# An antibody interface with Xenorhabdus lactoylglutathione lyase

The target is lactoylglutathione lyase from Xenorhabdus, and the sequence shown may be one domain of the protein.

Target sequence: MMIKKTVKELRLVVMTENFDEALSFYRDILGLNEINSVPPDNGKVAILEAGKATLELVEPSTANYIDKIEVGRKASGRIRVAFEVDDVIETTSLLQKSGAEVIGSPRQTPFHSINSRLEAPAGLQITLFQRN

Starting antibody Fv: VH: EVKLHQSGAELVNPGASVKISCKAPGYTLNEYWTEWVKQRPGHGLEWIGEIYPEDGDTNYNEKFKDKATFTADTSSNTAYMQLSSLTSDDSAVYYCAKGPFDYWGQGTTVTVSS VL: DIELTQSPSSMYASLGERVTITCKASQDVHGMLNWFQQKPGKSPKTLIYHANNLMDGVPSRFSGSGSGQDYSLIISSLEFEDMGIYYCLQLGFRSTTFGGGTKLELK

This is the structural model for those sequences.
């Protein structure tokens, strides 16, 4: 039996009132490649390539545990964005200096990764992780 | 500095109940888990469970789910643990702690009279 | 339940000595292991969280290491104030368990 793949792309669309700040943070500091997509012809839009994309679903009790070990308190909203990076410690420091608030410093998790948690421009809560 | 203050020692009769308080003068208790721990000589330390006062969420160690009940009063910034149907096995020092054990209270000694 | 076995159960050490206390878990705890110190008449004090992260205000002579099932607390140069009982604990999904403790006494 062959499983048909009908979804070709996941795109997270985020509204931000501070467009230039958010663009600088995600494109220039975090390093997401800007795609030369043709228009929007209505104001400012940037599409940033974020490598491989997945959708992770988590139950509240699991999310509470992850927040407890990563942050020390309930911190998750309905959506959080996770980025795998080569060096969580270095990238966390870089992003903190560039406008993000660290709410969970880099630490080992039971998921075979070192994770940090940040509140970042565009109102996104992000996880940085480094597999180990 | 963040500190936790627990209520004083209790001497109680078998079959009674006791309520231990844990006050957090240095932080808003509402926004953090409060952990509860039992310590007895010869039995070590045992996790009883936890409460998140903001929404009343709780997790209990199965061993204690019929023994302990957690509550909190946000207006007094205080968490409580009630122990019911006391026996000599409940004689112990009980601790509260903030979050994943960042900070600990001083302990409350409960002695169940024989 | 995950069992934590500490070694030694007690020890004597001299000022300035390097002290190592171990904690062995019955299964992989994935670095979710904390160390705390307990002294008579004092609140317990957390020293190390998530295997190797030093709590704020804890002297740098304390460190933690390990992975999987095997963890260590290290005091690089023993001070008089370091006497007490040291415990490990692990942070599981729905349970926390504790080691039996290591009593550290001045020689």
């Amino acid at each position: 039996m062959m499983i048909k793949k009908t979804v070709k792309e996941l795109r997270l669309v985020v509204m931000t009132e501070n467009f230039d700040e958010a663009l600088s943070f995600y494109r220039d500091i975090l390093g997401l490649n800007e795609i030369n997509s043709v228009p929007p012809d209505n104001g400012k839009v940037a599409i940033l390539e974020a490598g491989k994309a997945t959708l992770e679903l988590v139950e509240p009790s699991t999310a509470n545990y992850i927040d407890k070990i990563e942050v020390g308190r309930k911190a998750s909203g309905r959506i959080r964005v996770a980025f795998e990076v080569d060096d969580v410690i270095e990238t966390t420091s870089l992003l903190q200096k560039s406008g993000a608030e660290v709410i969970g410093s880099p630490r080992q998790t039971p998921f075979h990764s070192i994770n940090s948690r940040l509140e970042a421009p565009a109102g996104l809560q992000i996880t940085l992780f480094q597999r180990n | 500095e963040v500190k936790l203050h627990q209520s004083g020692a209790e001497l109680v009769n078998p079959g009674a109940s006791v309520k231990i308080s844990c006050k957090a003068p240095g932080y808003t208790l509402n926004e953090y888990w409060t952990e509860w721990v039992k310590q007895r000589p010869g039995h070590g330390l045992e996790w009883i469970g936890e409460i998140y006062p903001e929404d009343g969420d709780t997790n209990y160690n199965e061993k204690f789910k019929d023994k302990a009940t957690f509550t909190a009063d946000t207006s007094s910034n205080t968490a409580y643990m009630q122990l019911s149907s006391l026996t000599s096995d409940d004689s112990a020092v009980y601790y509260c702690a903030k979050g994943p054990f960042d900070y600990w209270g001083q302990g409350t000694t409960v002695t169940v009279s024989s | 339940d995950i069992e934590l076995t500490q070694s030694p159960s007690s020890m004597y050490a001299s000022l300035g000595e390097r002290v190592t206390i171990t904690c062995k878990a019955s299964q992989d705890v994935h670095g979710m292991l904390n160390w705390f110190q307990q002294k008579p008449g004092k609140s317990p004090k957390t020293l190390i969280y998530h295997a190797n992260n030093l709590m704020d205000g804890v002297p740098s002579r304390f460190s933690g290491s390990g992975s999987g099932q095997d963890y260590s607390l290290i005091i690089s140069s023993l001070e008089f104030e370091d006497m007490g009982i040291y415990y490990c604990l692990q942070l599981g999904f729905r349970s926390t368990t504790f080691g039996g403790g290591t009593k550290l006494e001045l020689k």

The site spans a helical stretch from Ser61 to Ile69, the following loop through Lys74, and a separate loop from Pro106 to His112. Antibody residues are marked heavy or light, and unmarked residues belong to the target. Numbering runs sequentially along each chain rather than following an antibody convention. All structures and outcomes here come from computation, not from measurements of binding.

In the starting design, heavy Glu35 and heavy Glu50 form salt bridges with Lys68, while heavy Asp55 and heavy Asp57 pair with Lys74. The light chain lies against the helix and the loop around Pro110. Each candidate is built on the running best and compared with it, beginning with this design.

## The Lys74 contact and the light-chain framework

Candidate 1 combines heavy Tyr52Arg and heavy Asp55Gly in CDR-H2. The tyrosine rests against Lys74 and hydrogen-bonds to its backbone, and the aspartate pairs with its charge. The combination is predicted to be damaging. No reliable pose emerges, but removing an acid and adding a positive charge beside a lysine is plausibly unfavorable.

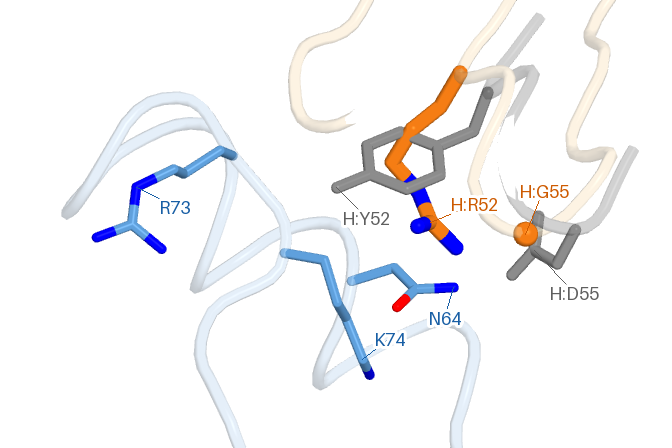
Heavy Tyr52Arg and heavy Asp55Gly near Asn64, Arg73 and Lys74, with old side chains in gray, new ones in orange and target residues in blue. Only one of the repeated predictions is pictured each time, with dashes for its possible hydrogen bonds; the text goes by what most predictions agree on, which may be fewer bonds.

Candidate 2 carries light Tyr49Asn and light Phe93Tyr. The framework tyrosine only grazes Ser105 and Arg107, whereas the CDR-L3 phenylalanine lies against Ser61 and Tyr65. These mutations are also predicted to be damaging. The pose is too uncertain to supply an explanation, and their effects cannot be separated.

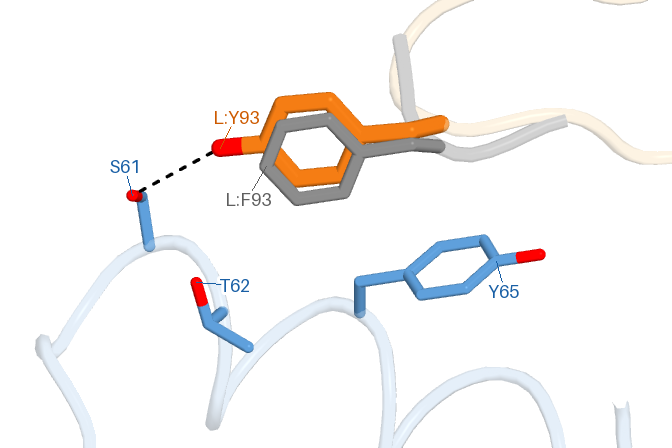
Light Phe93Tyr beside Ser61, Thr62 and Tyr65.

In candidate 3, heavy Tyr52Trp alone replaces the tyrosine that holds Lys74. The prediction is that this is damaging. The complex cannot be placed with confidence, though tryptophan is bulkier and lacks the hydroxyl that probably bonds to the target backbone.

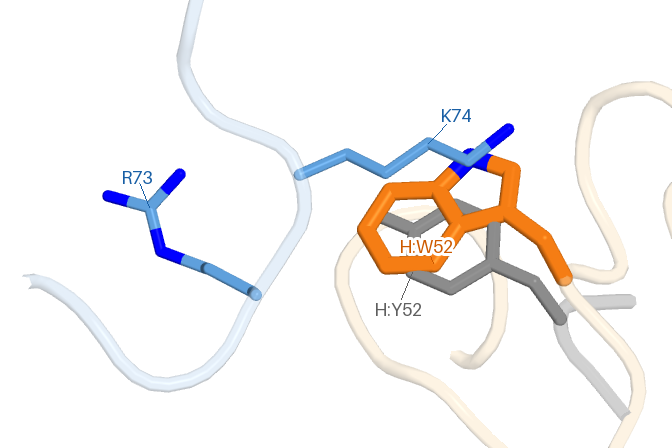
Heavy Tyr52Trp beside Arg73 and Lys74.

Candidate 4 makes light Tyr49Trp, at the framework position that skims Ser105 and Arg107. It is predicted to be advantageous and becomes the running best. The tryptophan settles against Arg107, while light His50 loses its own contact with that arginine and its hydrogen bond to the Gln108 backbone. A broad aromatic face suits arginine, which may outweigh those losses.

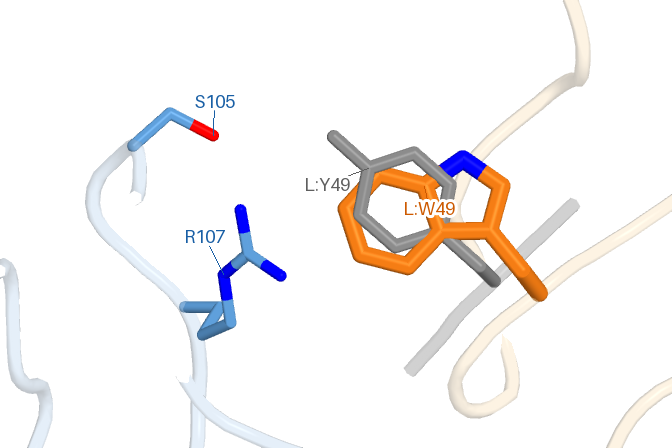
Light Tyr49Trp beside Ser105 and Arg107.

Candidate 5 applies heavy Tyr52Trp to this new background, where the tyrosine touches Arg73 as well as Lys74 and keeps its backbone hydrogen bond. Here the mutation is predicted to be severely damaging. Again there is no dependable pose, and the repetition suggests that an aromatic ring alone is not enough at this position.

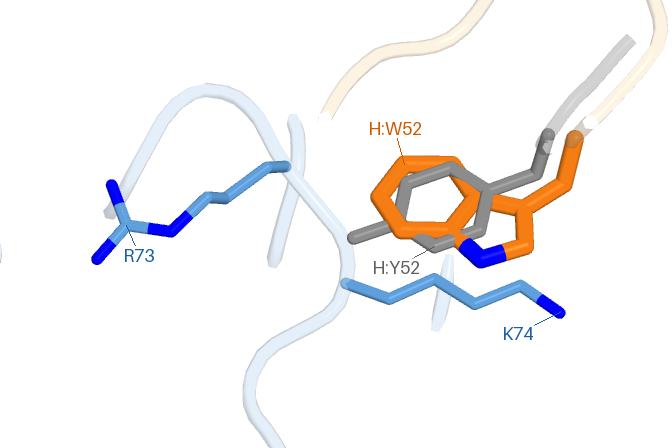
Heavy Tyr52Trp with Arg73 and Lys74 drawn.

## The light-chain loops along the helix and His112

Candidate 6 pairs heavy Pro100Thr with light His30Gly. The CDR-H3 proline contacts Lys68 and Gly72, and the CDR-L1 histidine leans on Pro110. Together the mutations are predicted to be advantageous, and both are carried forward. Threonine keeps the Lys68 contact, glycine only brushes Gln108 through Pro110, and light His50 regains its bond to the Gln108 backbone. Removing the histidine may let the target loop sit more comfortably, but either mutation could be responsible.

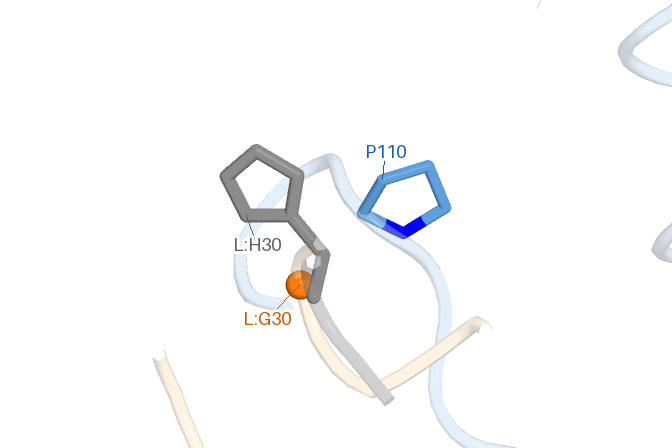
Light His30Gly beside Pro110.

Candidate 7 introduces light Ala51Leu and light Phe93Lys. The alanine has no persistent target contact, and the phenylalanine covers Ser61, Thr62 and Tyr65. Predicted to be advantageous, this pair joins the running best. Leucine reaches Gln108, while lysine preserves the helix packing, hydrogen-bonds to Ser61 and Thr62, and forms a salt bridge with Glu59.

CDR-L1 gains contacts too: light Asp28 hydrogen-bonds to His112, and the backbone of light Gly30 bonds to Gln108 and to the His112 backbone. Lysine's long stem and charged tip seem well matched to the polar end of the helix, although the gain cannot be assigned to it alone.

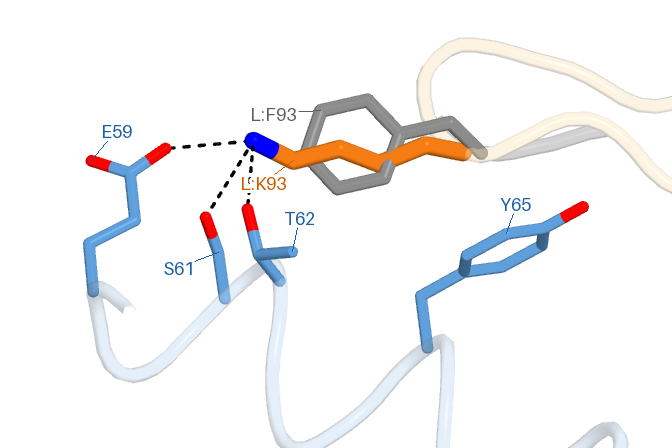
Light Phe93Lys among Glu59, Ser61, Thr62 and Tyr65.

Candidate 8 contains light Asp28Glu and light Gly30Thr, replacing the aspartate bonded to His112 and the glycine bonded to Gln108 and His112. The result is predicted to be highly damaging. Those bonds disappear, glutamate finds no stable partner, threonine scarcely reaches Pro110, and neighboring contacts rearrange. The larger side chains probably disturb a close fit between the loops.

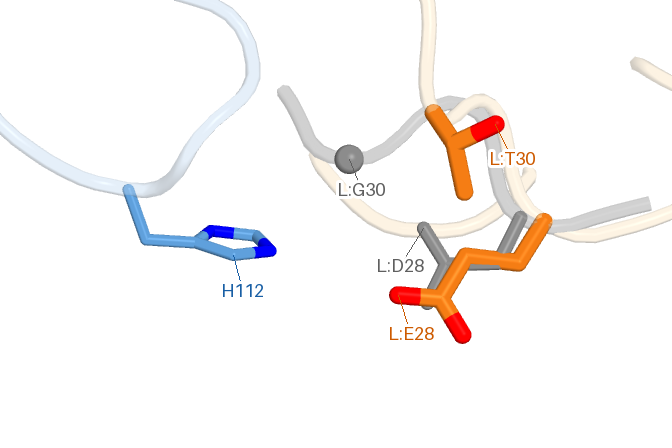
Light Gly30Thr and light Asp28Glu near His112, with the old binder overlaid on the new pose.

In candidate 9, light Gly92Ser adds a side chain to a CDR-L3 residue that lightly touches Tyr65. This is predicted to be damaging. The serine's backbone bonds to Tyr65, and light Arg94 bonds to the Ser61 backbone. However, light Gly30 loses its His112 bond, light Leu51 leaves Gln108, and light Leu91 leaves Ile69. The local gains appear to come at the cost of the light chain's wider fit.

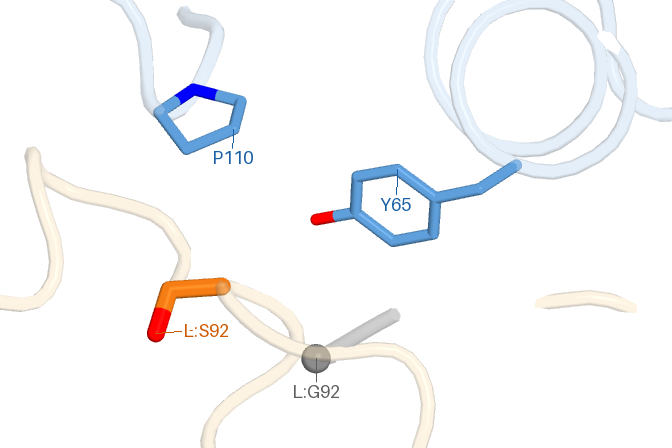
Light Gly92Ser near Tyr65 and Pro110.

Candidate 10 changes the same glycine beside Tyr65 through light Gly92Val. Valine is predicted to be strongly damaging. Its backbone also bonds to Tyr65, but light Gly30 now releases both Gln108 and His112, and light Leu51 again loses Gln108. Taken with serine, this suggests that the penalty grows with side-chain bulk.

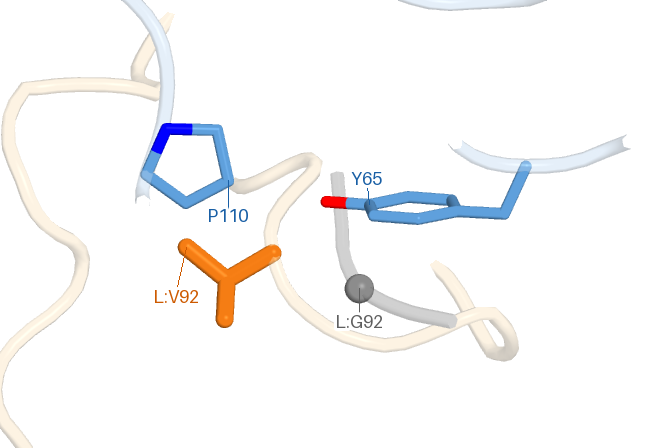
Light Gly92Val near Tyr65 and Pro110.

Candidate 11 combines light Asp28Tyr and light Gly31Val. The aspartate bonds to His112, and the glycine makes faint contact with Gln108 and Thr109. The pair is predicted to be very damaging. Tyrosine bonds to Gln108 and lies against Pro110 and His112, while valine contacts Arg107 and Gln108 and forms a main-chain bond with the latter. Yet light Gly30 loses its backbone bonds, and heavy Tyr52 loses Arg73. The new contacts apparently do not compensate for the arrangement they displace.

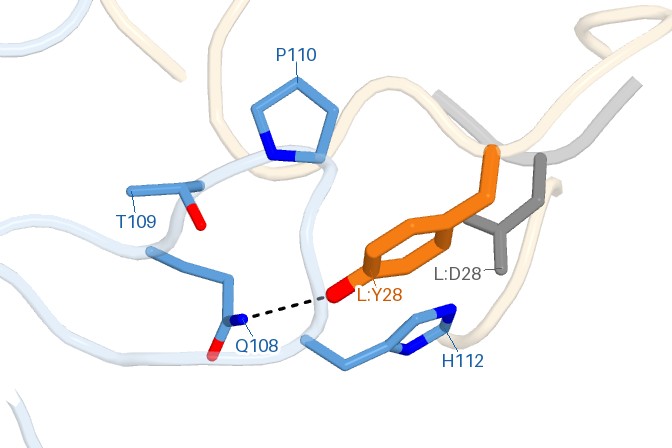
Light Asp28Tyr near Gln108, Thr109, Pro110 and His112, with the old binder overlaid on the new pose.

## CDR-L1 and the surface around Lys68

Candidate 12 makes heavy Glu35Met and light Gly30Met. The glutamate forms a salt bridge with Lys68, and the glycine's backbone holds Gln108 and His112. These mutations are predicted to be severely damaging. The heavy-chain methionine merely rests on Lys68, and the light-chain one on Pro110 and His112. Light Asp28 also loses His112, light Leu51 loses Gln108, and light Lys93 loses its Ser61 bond. Trading polar pairing for nonpolar contact could be costly at either site.

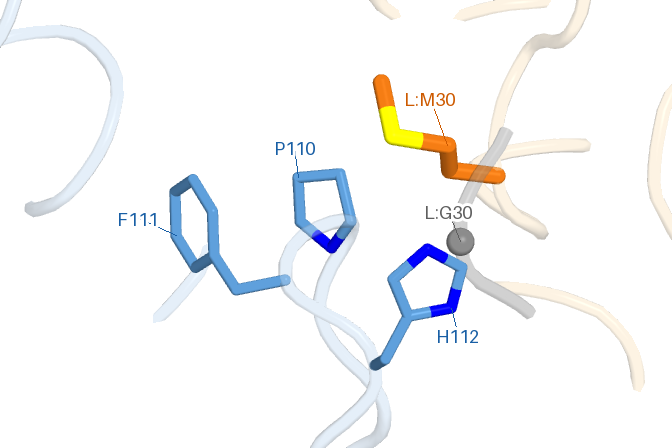
Light Gly30Met beside Pro110, Phe111 and His112.

Candidate 13 brings heavy Gly99Asn, where there is no lasting target contact, and light Gly30Asn, where the backbone bonds to Gln108 and His112. Their joint effect is predicted to be damaging. Heavy Asn99 meets Gly72 and bonds to its backbone, but light Asn30 exchanges its backbone bonds for packing against Pro110 and His112. Light Lys93 loses its Ser61 bond as well. The CDR-L1 change is a plausible cause, though it is not isolated.

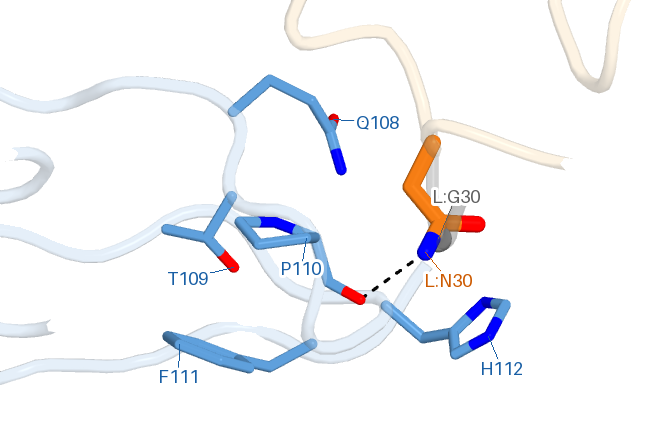
Light Gly30Asn along the loop from Gln108 to His112.

In candidate 14, light Met32His replaces a side chain that spans Ile69 on the helix and Gln108, Thr109 and Pro110 on the loop. Histidine is predicted to be damaging. It retains only Thr109 and Pro110, and light Gly30 loses its His112 bond. Flexible, nonpolar methionine probably bridges these surfaces better than a polar ring.

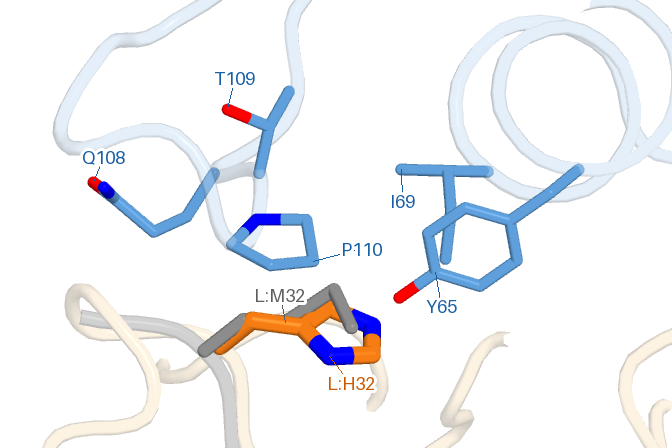
Light Met32His among Tyr65, Ile69, Gln108, Thr109 and Pro110.

Candidate 15 carries light Asp28Leu and light Val29Gln. The aspartate bonds to His112, while the valine just reaches Pro110. The combination is predicted to be damaging. Leucine makes no consistent contact and glutamine only grazes His112, so the lost hydrogen bond may be responsible, as may a change in loop shape.

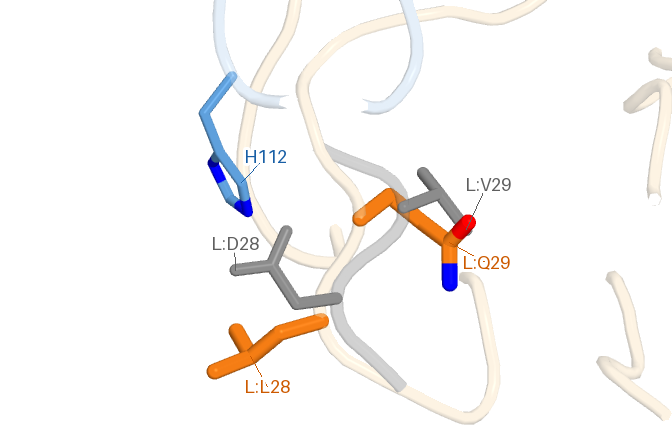
Light Val29Gln and light Asp28Leu near His112.

Candidate 16 has the single mutation light Gly30Glu, at the glycine bonded to Gln108 and His112. On its own, it is predicted to be highly damaging. Glutamate contacts Pro110 and hydrogen-bonds to His112, but the glycine's backbone bonds vanish. So do the light Asp28 bond to His112, the light His50 bond to Gln108 and the light Leu51 packing there. This supports the inference that the close approach depends on glycine's small size or backbone freedom.

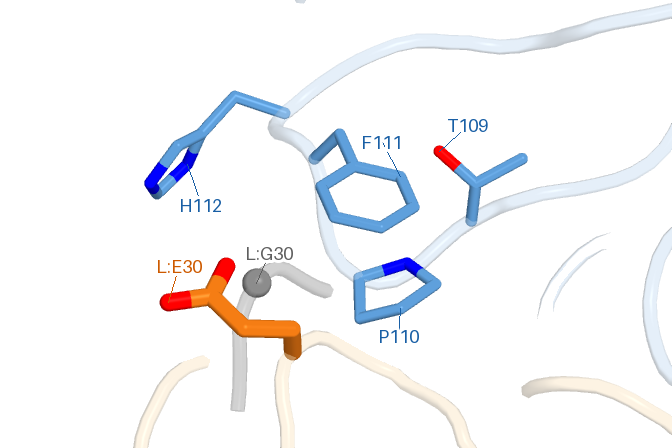
Light Gly30Glu beside Thr109, Pro110, Phe111 and His112.

## The framework beside Arg107

Candidate 17 makes light Trp49Leu, removing the ring that lies against Arg107. The mutation is predicted to be advantageous and is kept. Leucine has no steady contact with the target, so the contacts do not explain the gain. Although tryptophan improves on tyrosine in the earlier background, an aromatic residue is evidently not required here.

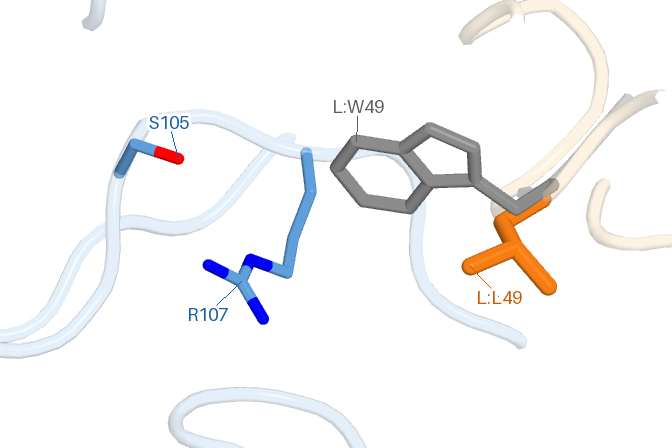
Light Trp49Leu near Ser105 and Arg107.

## The whole interface

Candidate 17 is the best design overall, with a confidently modelled interface and a large predicted advantage over the start. It carries heavy Pro100Thr together with light His30Gly, Tyr49Leu, Ala51Leu and Phe93Lys.

Final sequence: VH: EVKLHQSGAELVNPGASVKISCKAPGYTLNEYWTEWVKQRPGHGLEWIGEIYPEDGDTNYNEKFKDKATFTADTSSNTAYMQLSSLTSDDSAVYYCAKGTFDYWGQGTTVTVSS VL: DIELTQSPSSMYASLGERVTITCKASQDVGGMLNWFQQKPGKSPKTLILHLNNLMDGVPSRFSGSGSGQDYSLIISSLEFEDMGIYYCLQLGKRSTTFGGGTKLELK

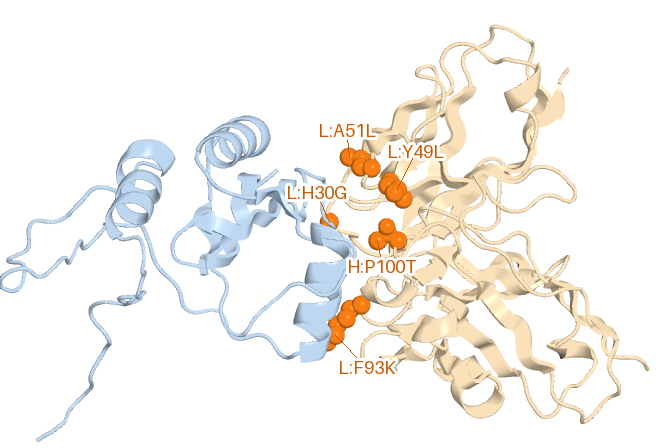
The final complex, with the target in pale blue, the binder in pale orange and side chains that differ from the start as orange spheres.

On the heavy chain, the predictions favor acids facing the target's lysines: Glu35 and Glu50 for target Lys68, and Asp55 and Asp57 for target Lys74. Heavy Trp33 lies against both lysines, and heavy position 52 prefers tyrosine to tryptophan. The case for the acids rests on modelled contacts and paired mutations.

On the light chain, they favor glycine at positions 30 and 92 and a flexible nonpolar methionine at 32, each supported by a single mutation. Leucine is preferred at light position 49, for reasons the contacts leave open. Paired mutations support light Asp28 for His112, light Leu51 for Gln108, and light Lys93 for Glu59 and the start of the helix.

The predictions argue against removing the acids around the lysines or adding bulk at light positions 30 and 92, and possibly 31. Above all, they disfavor new contacts that cost light Gly30 its backbone hydrogen bonds to the loop from Gln108 to His112.